Designing a minibinder against a SpoIIAA-like protein

The target is a SpoIIAA-like protein from Alphaproteobacteria, possibly one domain of a longer chain.

Target sequence: MTFTVTHDPANFAACLTHVGPVDAEEILASRQELREVAVSRSVRGVLINISDATITAEPVQIIDNVQGLVDELAPGTKLAFVSKAADQETVSMIVATVAHSSGRKVGQFHELEKALGWIRLDWDAAVAAGFVPIAN

Starting binder, 70 residues: SKIEELFEKLIEVMSDEHAEVVNILYKAYRSDKNEKRLKKILISFLKFYASEDYSDKQKKLIYELIRALQ

The predicted pose of the binder on its target:
């Protein structure tokens, strides 16, 4: 299991990065640590980067954990999901759909820097800077 | 059932990418005791993520399925 949770104060973000195979146990552990950082640091957004990861958890487990994360985060906290490969698009759409169905502002990205910019900026400023999600 | 008929018709006309997601969500909806939550998520995907990418004929099928799920 390899994940890292960091606080990025310049972007007002709590950032979770997964590397390699990611099962349901790792998703739960990383969710708990991400929540702790996001809440204690009063971030504007959380960022989940799976660009170097392979999600092996079942879809229902992914759905349950995303729902749990959204329920635990402060109202108004943005969720950015960063993925790279076409085979991650299914997971990305599921994550975005679950977050959106719960009223959360969610963005999908292929580039980490665009996701961070989207978290730190107001919508109008993000659009002007080109930090627009792939889907929202 | 009506829902199963609509689901199978929809899968045949969706992009491969969208069909994969719908298939995953629908199977989760049918197999899980949390049917209400999973149904809400499937409807959300159909309404907000997929529906704008399709022809008027295909959109009617999407909305017919949404109506049947509600």
């Amino acid at each position: 299991m390899t994940f890292t949770v960091t606080h990025d104060p310049a972007n007002f973000a709590a950032c979770l990065t997964h590397v390699g195979p990611v099962d349901a146990e790792e998703i739960l552990a990383s969710r708990q640590e991400l929540r702790e950082v996001a809440v204690s640091r009063s971030v504007r957004g959380v960022l989940i980067n799976i660009s170097d990861a392979t999600i092996t958890a079942e879809p229902v487990q992914i759905i349950d954990n995303v729902q749990g994360l959204v329920d635990e985060l402060a109202p108004g906290t943005k969720l950015a999901f960063v993925s790279k490969a076409a085979d991650q698009e299914t997971v990305s759409m599921i994550v975005a759909t679950v977050a959106h169905s719960s009223g959360r502002k969610v963005g999908q990205f292929h580039e980490l820097e665009k996701a961070l910019g989207w978290i730190r900026l107001d919508w109008d400023a993000a659009v002007a800077a080109g930090f627009v999600p792939i889907a929202n | 059932s009506k829902i199963e008929e609509l689901f199978e018709k929809l899968i045949e006309v969706m992009s491969d990418e969208h069909a994969e997601v719908v298939n995953i969500l629908y199977k989760a909806y049918r197999s899980d005791k949390n049917e209400k939550r999973l149904k809400k998520i499937l409807i959300s995907f159909l309404k907000f993520y997929a529906s704008e990418d399709y022809s008027d004929k295909q959109k009617k099928l999407i909305y017919e399925l949404i109506r049947a799920l509600q």

The site is mostly helical. The target's Pro59, Val60, Ile63, Met93, Ile94 and Val98 offer nonpolar surface, bordered by polar residues such as Asp64, Glu89, Thr90, His100 and Gln108. The binder faces it with its second and third helices.

All structures and binding changes here are predictions, not measurements. Each mutant is compared with the parent, the best design so far, and every change is in the binder.

Q: What happens with isoleucine in place of Ala28 and glutamate in place of Ser51?

A: Predicted affinity is higher, and this mutant becomes the parent. Ala28 only grazes the target's Val60, whereas isoleucine packs against both Pro59 and Val60. Position 51 makes no lasting contact either way, so better nonpolar packing is the likelier, though unproven, cause.

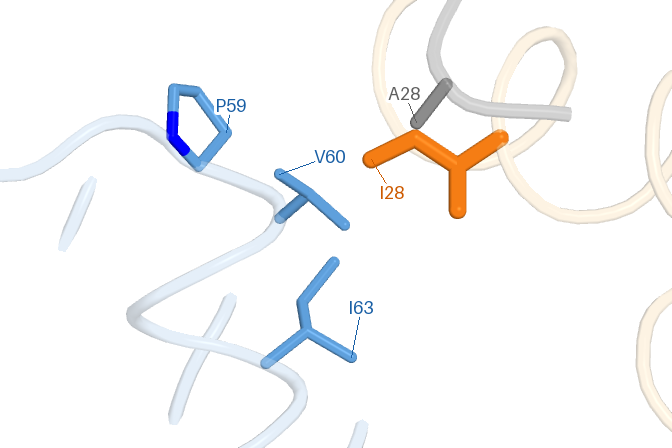
Isoleucine in place of Ala28 by the target's Pro59, Val60 and Ile63, with the old side chain gray, the new orange and target residues blue. Only one of the repeated predictions is pictured each time, with dashes for its possible hydrogen bonds; some don't hold up in repeat predictions, and the text doesn't count them.

Q: What about histidine in place of Ile24 and leucine in place of Ile28?

A: Predicted affinity is far lower, so the parent stays. The two isoleucines cover the target's Pro59, Val60 and Ile94, and the mutant has no reliable pose. Polar histidine may suit this greasy patch poorly, though leucine's different shape could also matter.

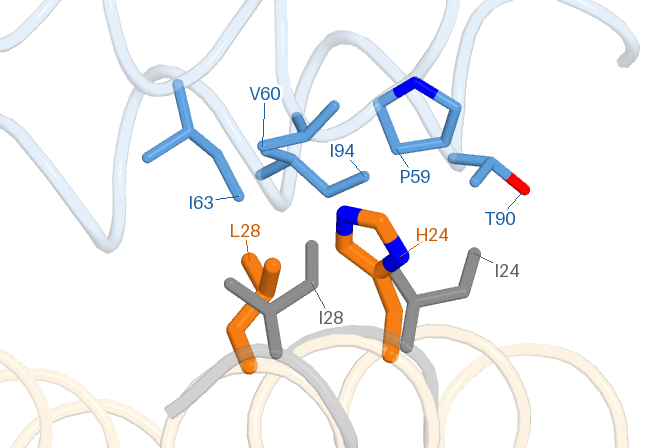
Histidine 24 and leucine 28, overlaid on the parent's pose, near the target's Pro59, Val60 and Ile94.

Q: How does the binder fare with serine in place of Val21 and glutamine in place of Arg37?

A: The pair is expected to hurt badly and is dropped. No dependable pose emerges. In the parent, Val21 rests on the target's Thr90 and Met93 while Arg37 only brushes Gln67, making lost valine packing the stronger suspect.

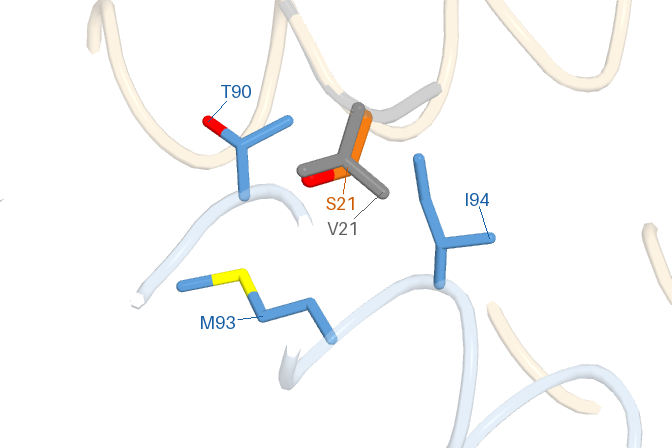
Serine in place of Val21, overlaid on the parent's pose, near the target's Thr90, Met93 and Ile94.

Q: What follows from methionine in place of Ile41, arginine in place of Phe45 and arginine in place of Lys47?

A: The predicted effect is strongly negative, with no trustworthy pose, and the parent stands. Ile41 lies against the target's Val98, and Phe45 against Met93 and Thr97; Lys47 has no stable partner. Burying a charge at 45 is plausibly costly.

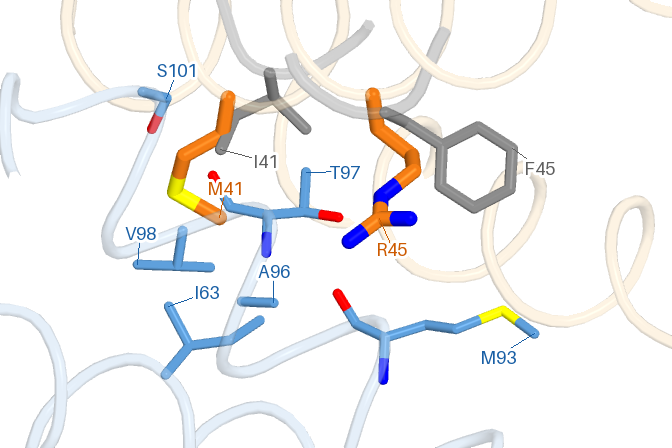
Methionine 41 and arginine 45, overlaid on the parent's pose, near the target's Met93, Thr97 and Val98.

Q: What about phenylalanine in place of Leu25, leucine in place of Phe48 and glutamate in place of Tyr49?

A: This mutant underperforms in silico and is set aside. Phe25 reaches the target's Thr97, and Leu48 adds Ala96 and Thr97 to its His100 contact. However, Glu49 lacks tyrosine's packing on the target's Met93 and hydrogen bond to Gln108. The binder's Ile28 and Ile41 also lose partners, and these losses apparently outweigh the gains.

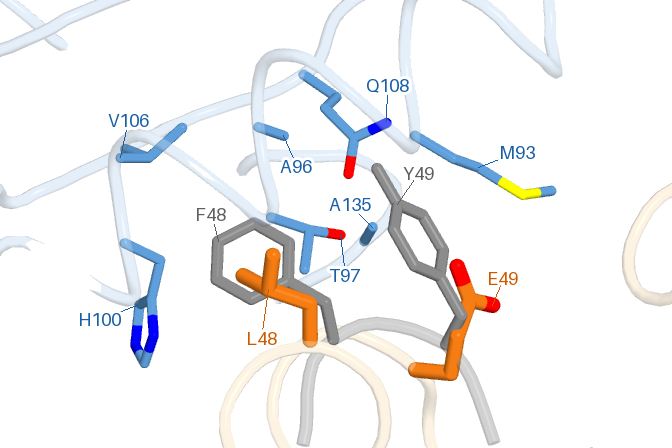
Leucine 48 and glutamate 49 near the target's Met93, Ala96, His100 and Gln108.

Q: What comes of lysine in place of Glu17 and glutamate in place of Lys47?

A: The changes are predicted to stabilize the complex, and both carry forward. Glu17 sits near the target's like-charged Glu89; lysine packs against Glu89 and Met93 and hydrogen-bonds to Thr90. Glu47 gains a hydrogen bond to the target's His100, while the binder's Ser44 loses one. Relief of charge repulsion may contribute.

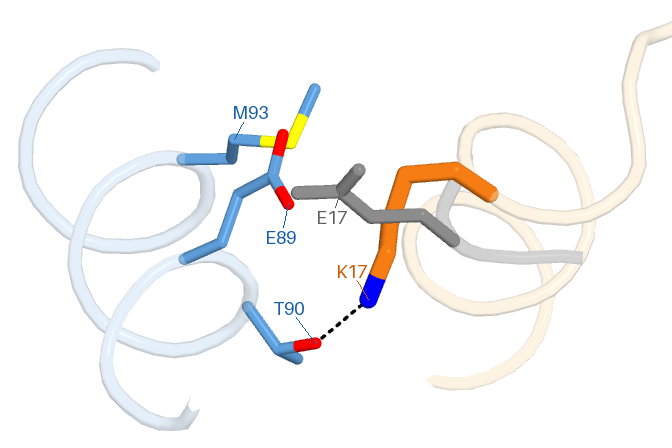
Lysine in place of Glu17 by the target's Glu89, Thr90 and Met93.

Q: What happens with methionine in place of His18, isoleucine in place of Tyr29 and phenylalanine in place of Tyr49?

A: Predicted affinity falls sharply, no credible pose remains, and the parent is kept. Phenylalanine lacks the hydroxyl that Tyr49 offers the target's Gln108. But Tyr29's packing on the target's Ile63 and His18's light touch on Met93 are also at stake, so the hydroxyl cannot be singled out.

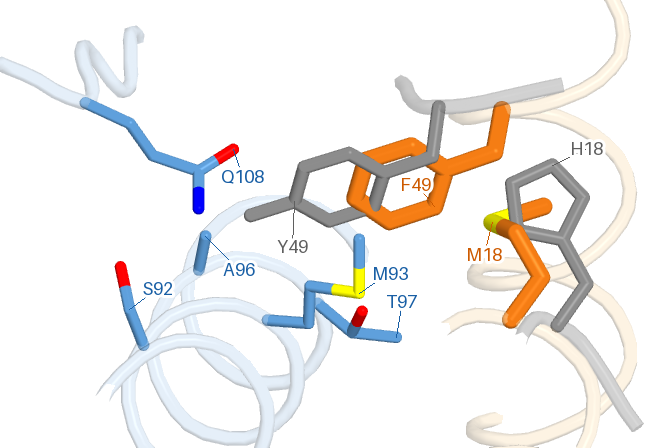
Phenylalanine 49 and methionine 18 near the target's Met93 and Gln108.

Q: And histidine in place of Glu20, leucine in place of Val21 and leucine in place of Phe48?

A: The predicted effect is negative, so none is kept. His20 loses glutamate's hydrogen bond to the target's Thr90, and Leu21 trades Thr90 for Ile94, which the binder's Ile24 no longer reaches. Leu48 retains the target's Ala96 and His100 but loses Val106 and Gln108. A salt bridge from Arg37 to the target's Asp64 appears not to compensate.

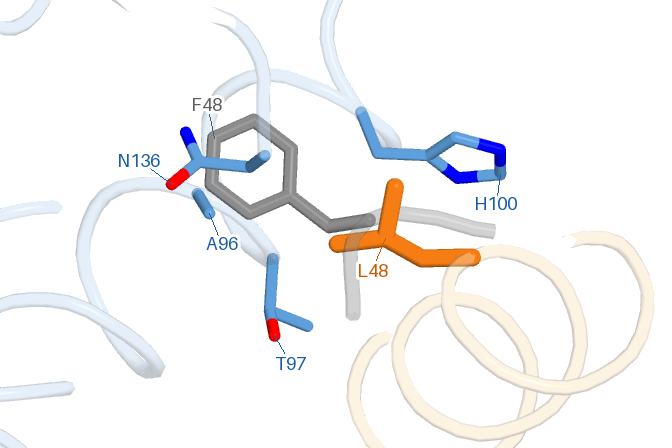
Leucine in place of Phe48 near the target's Ala96 and His100, with the parent overlaid on the new pose.

Q: What about tyrosine in place of Lys33, valine in place of Glu35 and methionine in place of Phe48?

A: This mutant outperforms in silico and becomes the parent. Loop position 33, previously without a steady partner, now packs on the target's Val60 and hydrogen-bonds to Asp64. Flexible Met48 keeps the target's Ala96 and His100, and Ser44 hydrogen-bonds to the target's His100 and Ser101 backbone. Val35 stays clear of the target. The credit cannot be divided.

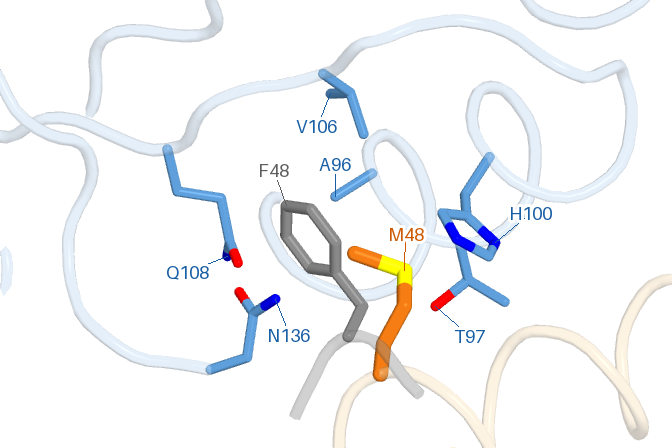
Methionine in place of Phe48 near the target's Ala96, His100, Val106 and Gln108.

Q: What results from phenylalanine in place of Val21 and tyrosine in place of Ile24?

A: Predicted affinity is lower, and the parent stays. Phe21 leaves the target's Thr90 for Ile94 and Thr97 while keeping Met93, and Tyr24 adds Thr90 to Pro59 and Ile94. The added contacts do not explain the result; perhaps two rings crowd a space suited to compact side chains.

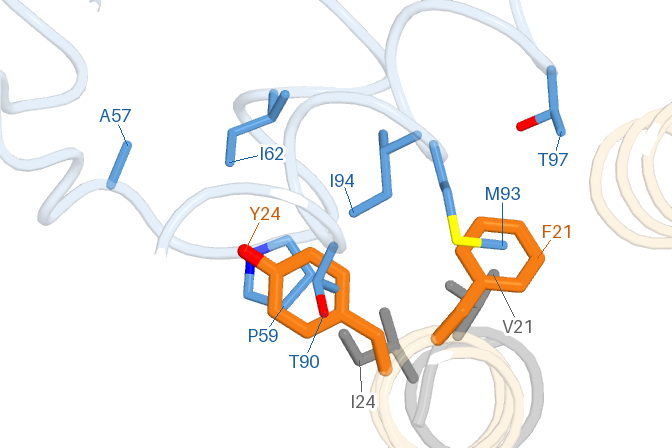
Phenylalanine 21 and tyrosine 24 by the target's Pro59, Thr90, Met93 and Ile94.

Q: What about isoleucine in place of His18, threonine in place of Lys40 and tyrosine in place of Met48?

A: These are expected to hurt greatly and are discarded. Ile18 loses histidine's packing on the target's Met93, while position 40 still only skims Ser101. Tyr48 keeps the target's His100 but not Ala96, and the binder's Ser44 and Glu47 stop packing on that histidine. Tyrosine may disturb their arrangement.

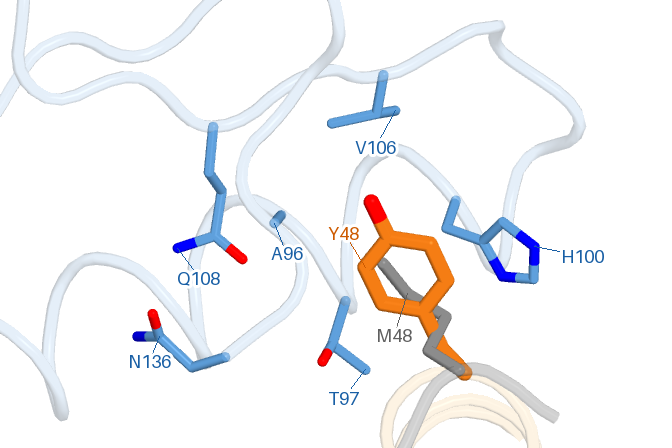
Tyrosine in place of Met48 near the target's Ala96 and His100.

Q: What happens with glutamate in place of Lys17, valine in place of Ser44 and glutamine in place of Tyr49?

A: They are predicted to destabilize the complex severely, leaving the parent in place. Glu17 restores a like charge near the target's Glu89. Val44 packs on the target's Thr97 and Ser101, but forfeits serine's hydrogen bonds to His100 and Ser101. Gln49 loses the target's Met93 and Gln108. Any of these could contribute.

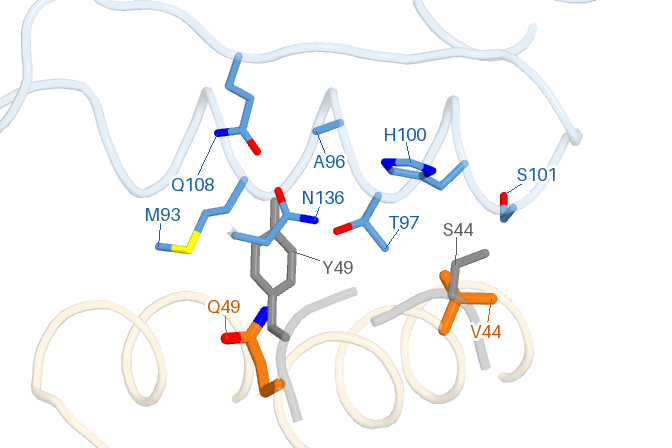
Valine 44 and glutamine 49 near the target's Met93, His100, Ser101 and Gln108.

Q: How about valine in place of Arg37, tyrosine in place of Phe45 and aspartate in place of Tyr49?

A: Predicted affinity is much lower, and the mutant is dropped. Position 37 still grazes the target's Gln67, and Tyr45 preserves packing on Met93. Short, charged Asp49 loses the target's Met93, Gln108 and Asn136, making it the likeliest cause.

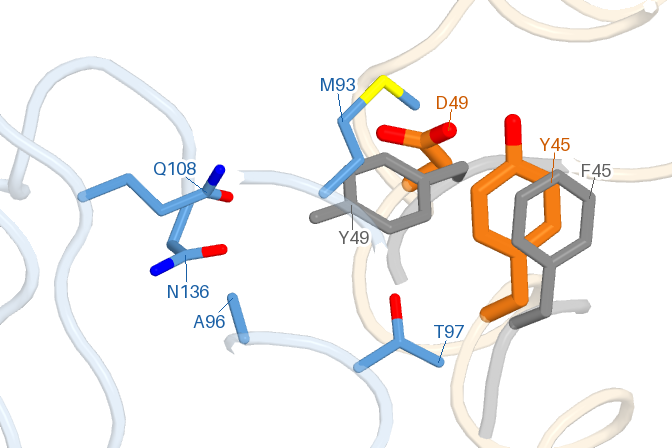
Aspartate 49 and tyrosine 45 near the target's Met93, Gln108 and Asn136.

Q: And lysine in place of Arg37, leucine in place of Tyr49 and leucine in place of Tyr54?

A: The mutant underperforms by a wide margin in silico, so the parent holds. Contacts at 37 and 54 remain faint or absent. Leu49 keeps none of tyrosine's partners, suggesting that a nonpolar side chain alone is insufficient there.

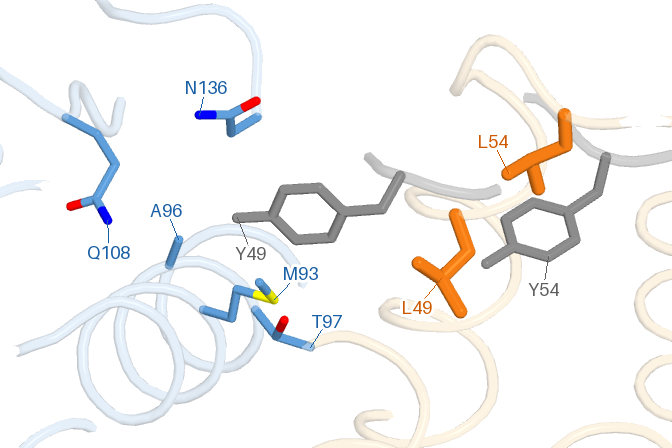
Leucines 49 and 54, with the target's Met93, Gln108 and Asn136.

Q: What comes of phenylalanine in place of His18, leucine in place of Glu20 and valine in place of Phe45?

A: The predicted effect is heavily negative, the pose is uncertain, and nothing is kept. In the parent, His18 and Phe45 both press on the target's Met93, and Glu20 hydrogen-bonds to Thr90. Valine may be too short to cover that methionine.

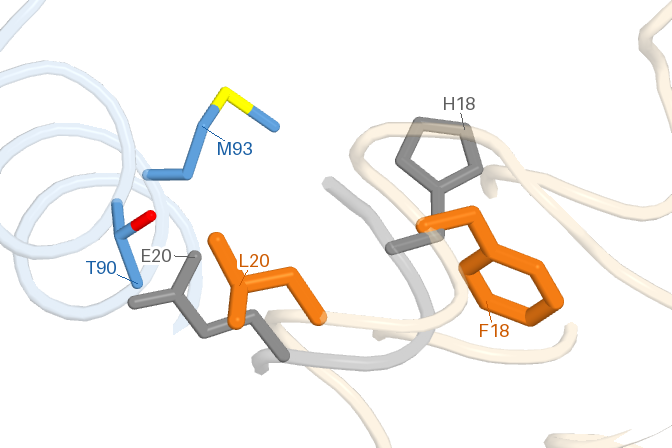
Leucine 20 and phenylalanine 18 near the target's Thr90 and Met93.

Q: What about lysine in place of Glu20, methionine in place of Leu38 and asparagine in place of Leu46?

A: These are expected to help, and the mutant becomes the parent. The contacts offer little explanation: Lys20 gives up the hydrogen bond to the target's Thr90, positions 38 and 46 have no steady partners, and Tyr33 loses its contacts. Lys17 and Ile28 do regain the target's Glu89 and Ile63, respectively. Added positive charge may suit the region around Glu89.

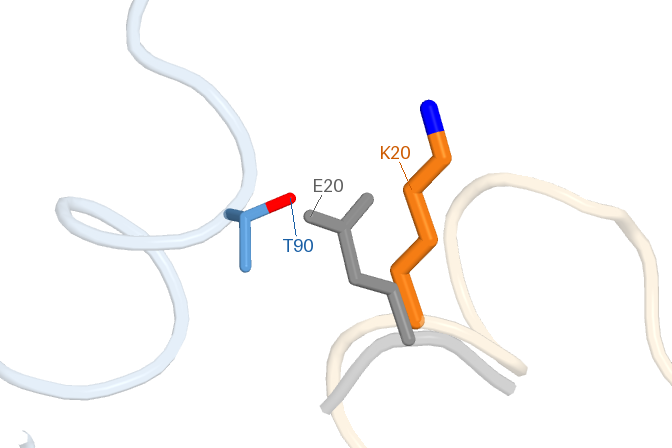
Lysine in place of Glu20 by the target's Thr90.

Q: What follows from serine in place of Met48 and asparagine in place of Tyr49?

A: Predicted affinity drops steeply, with no convincing pose, and the parent stays. Together, Met48 and Tyr49 cover the target's Met93, Ala96, His100, Gln108, Ala135 and Asn136. Two small polar residues probably cannot span that surface.

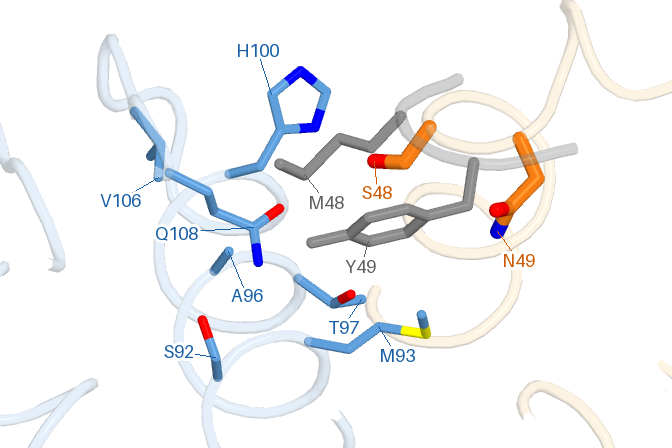
Serine 48 and asparagine 49 near the target's Met93, Ala96, His100 and Gln108.

Q: How about tyrosine in place of His18, phenylalanine in place of Leu25 and leucine in place of Tyr49?

A: The set is predicted to destabilize the complex greatly and is dropped. Tyr18 gains packing on the target's Met93, and Phe25 on Ile94 and Thr97. Leu49 again loses every steady contact, including the hydrogen bond to the target's Gln108, and the new rings seem unable to compensate.

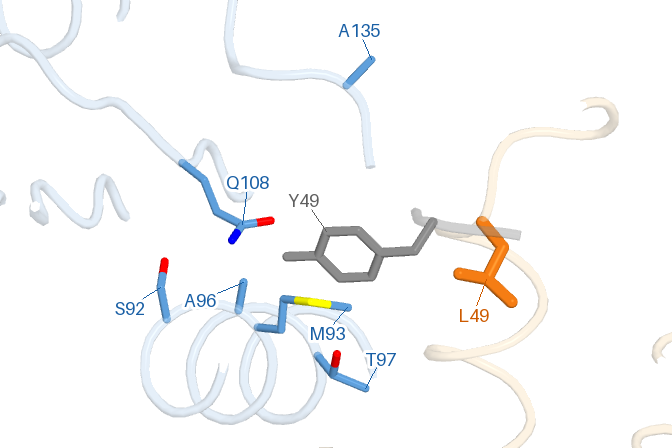
Leucine in place of Tyr49 near the target's Met93, Gln108 and Ala135.

Q: What happens with leucine in place of Val21 and leucine in place of Met48?

A: Predicted affinity is lower, so the parent stands. Leu21 again swaps the target's Thr90 for Ile94, apparently displacing the binder's Ile24. Leu48 keeps the target's Ala96 and His100 but misses Ala135 and Asn136. Poorer fit may outweigh Lys17's new salt bridge to the target's Glu89 and Tyr33's restored contacts.

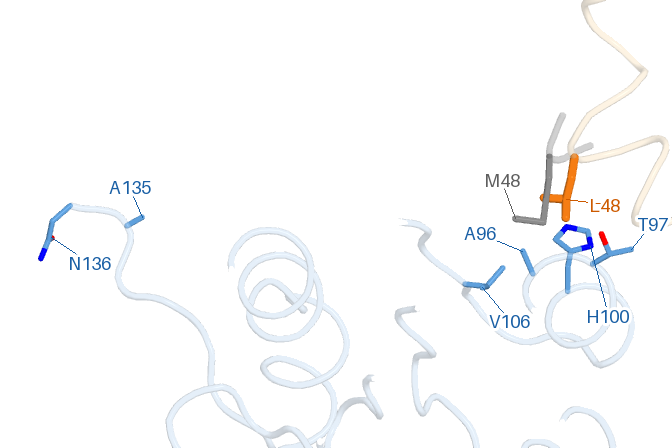
Leucine in place of Met48 near the target's Ala96, His100, Ala135 and Asn136.

The best design carries Lys17, Lys20, Ile28, Tyr33, Val35, Met38, Asn46, Glu47, Met48 and Glu51. Its predicted affinity is far higher than the starting binder's, and its interface is modelled with confidence.

Final sequence: SKIEELFEKLIEVMSDKHAKVVNILYKIYRSDYNVKRMKKILISFNEMYAEEDYSDKQKKLIYELIRALQ

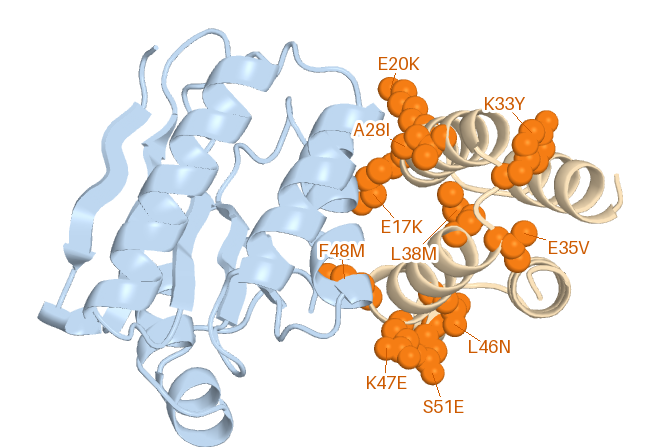
The final complex, with the target pale blue, the binder pale orange and side chains that differ from the start as orange spheres.

What does this target want? Since changes came in groups, single-position preferences are inferences. On the binder's second helix, the predictions favor compact, branched nonpolar side chains: Val21 on the target's Thr90 and Met93, Ile24 on Pro59 and Ile94, and Ile28 on Pro59 and Ile63. They also lean toward lysine at 17 and 20, near the target's Glu89 and Thr90.

On the third helix, they favor nonpolar Ile41 and Phe45 against the target's Val98 and Met93, with Arg37 able to pair with Asp64. Around the target's His100, they favor small, hydrogen-bonding Ser44, with Glu47 and flexible Met48 alongside. Tyr49 supplies both a ring for the target's Met93 and a hydroxyl for Gln108, and every mutant replacing it fares worse in silico.

The predictions argue against polar or bulkier residues at 21 and 24, charge at 45, leucine, tyrosine or serine at 48, and trading Tyr49 for extra contacts elsewhere.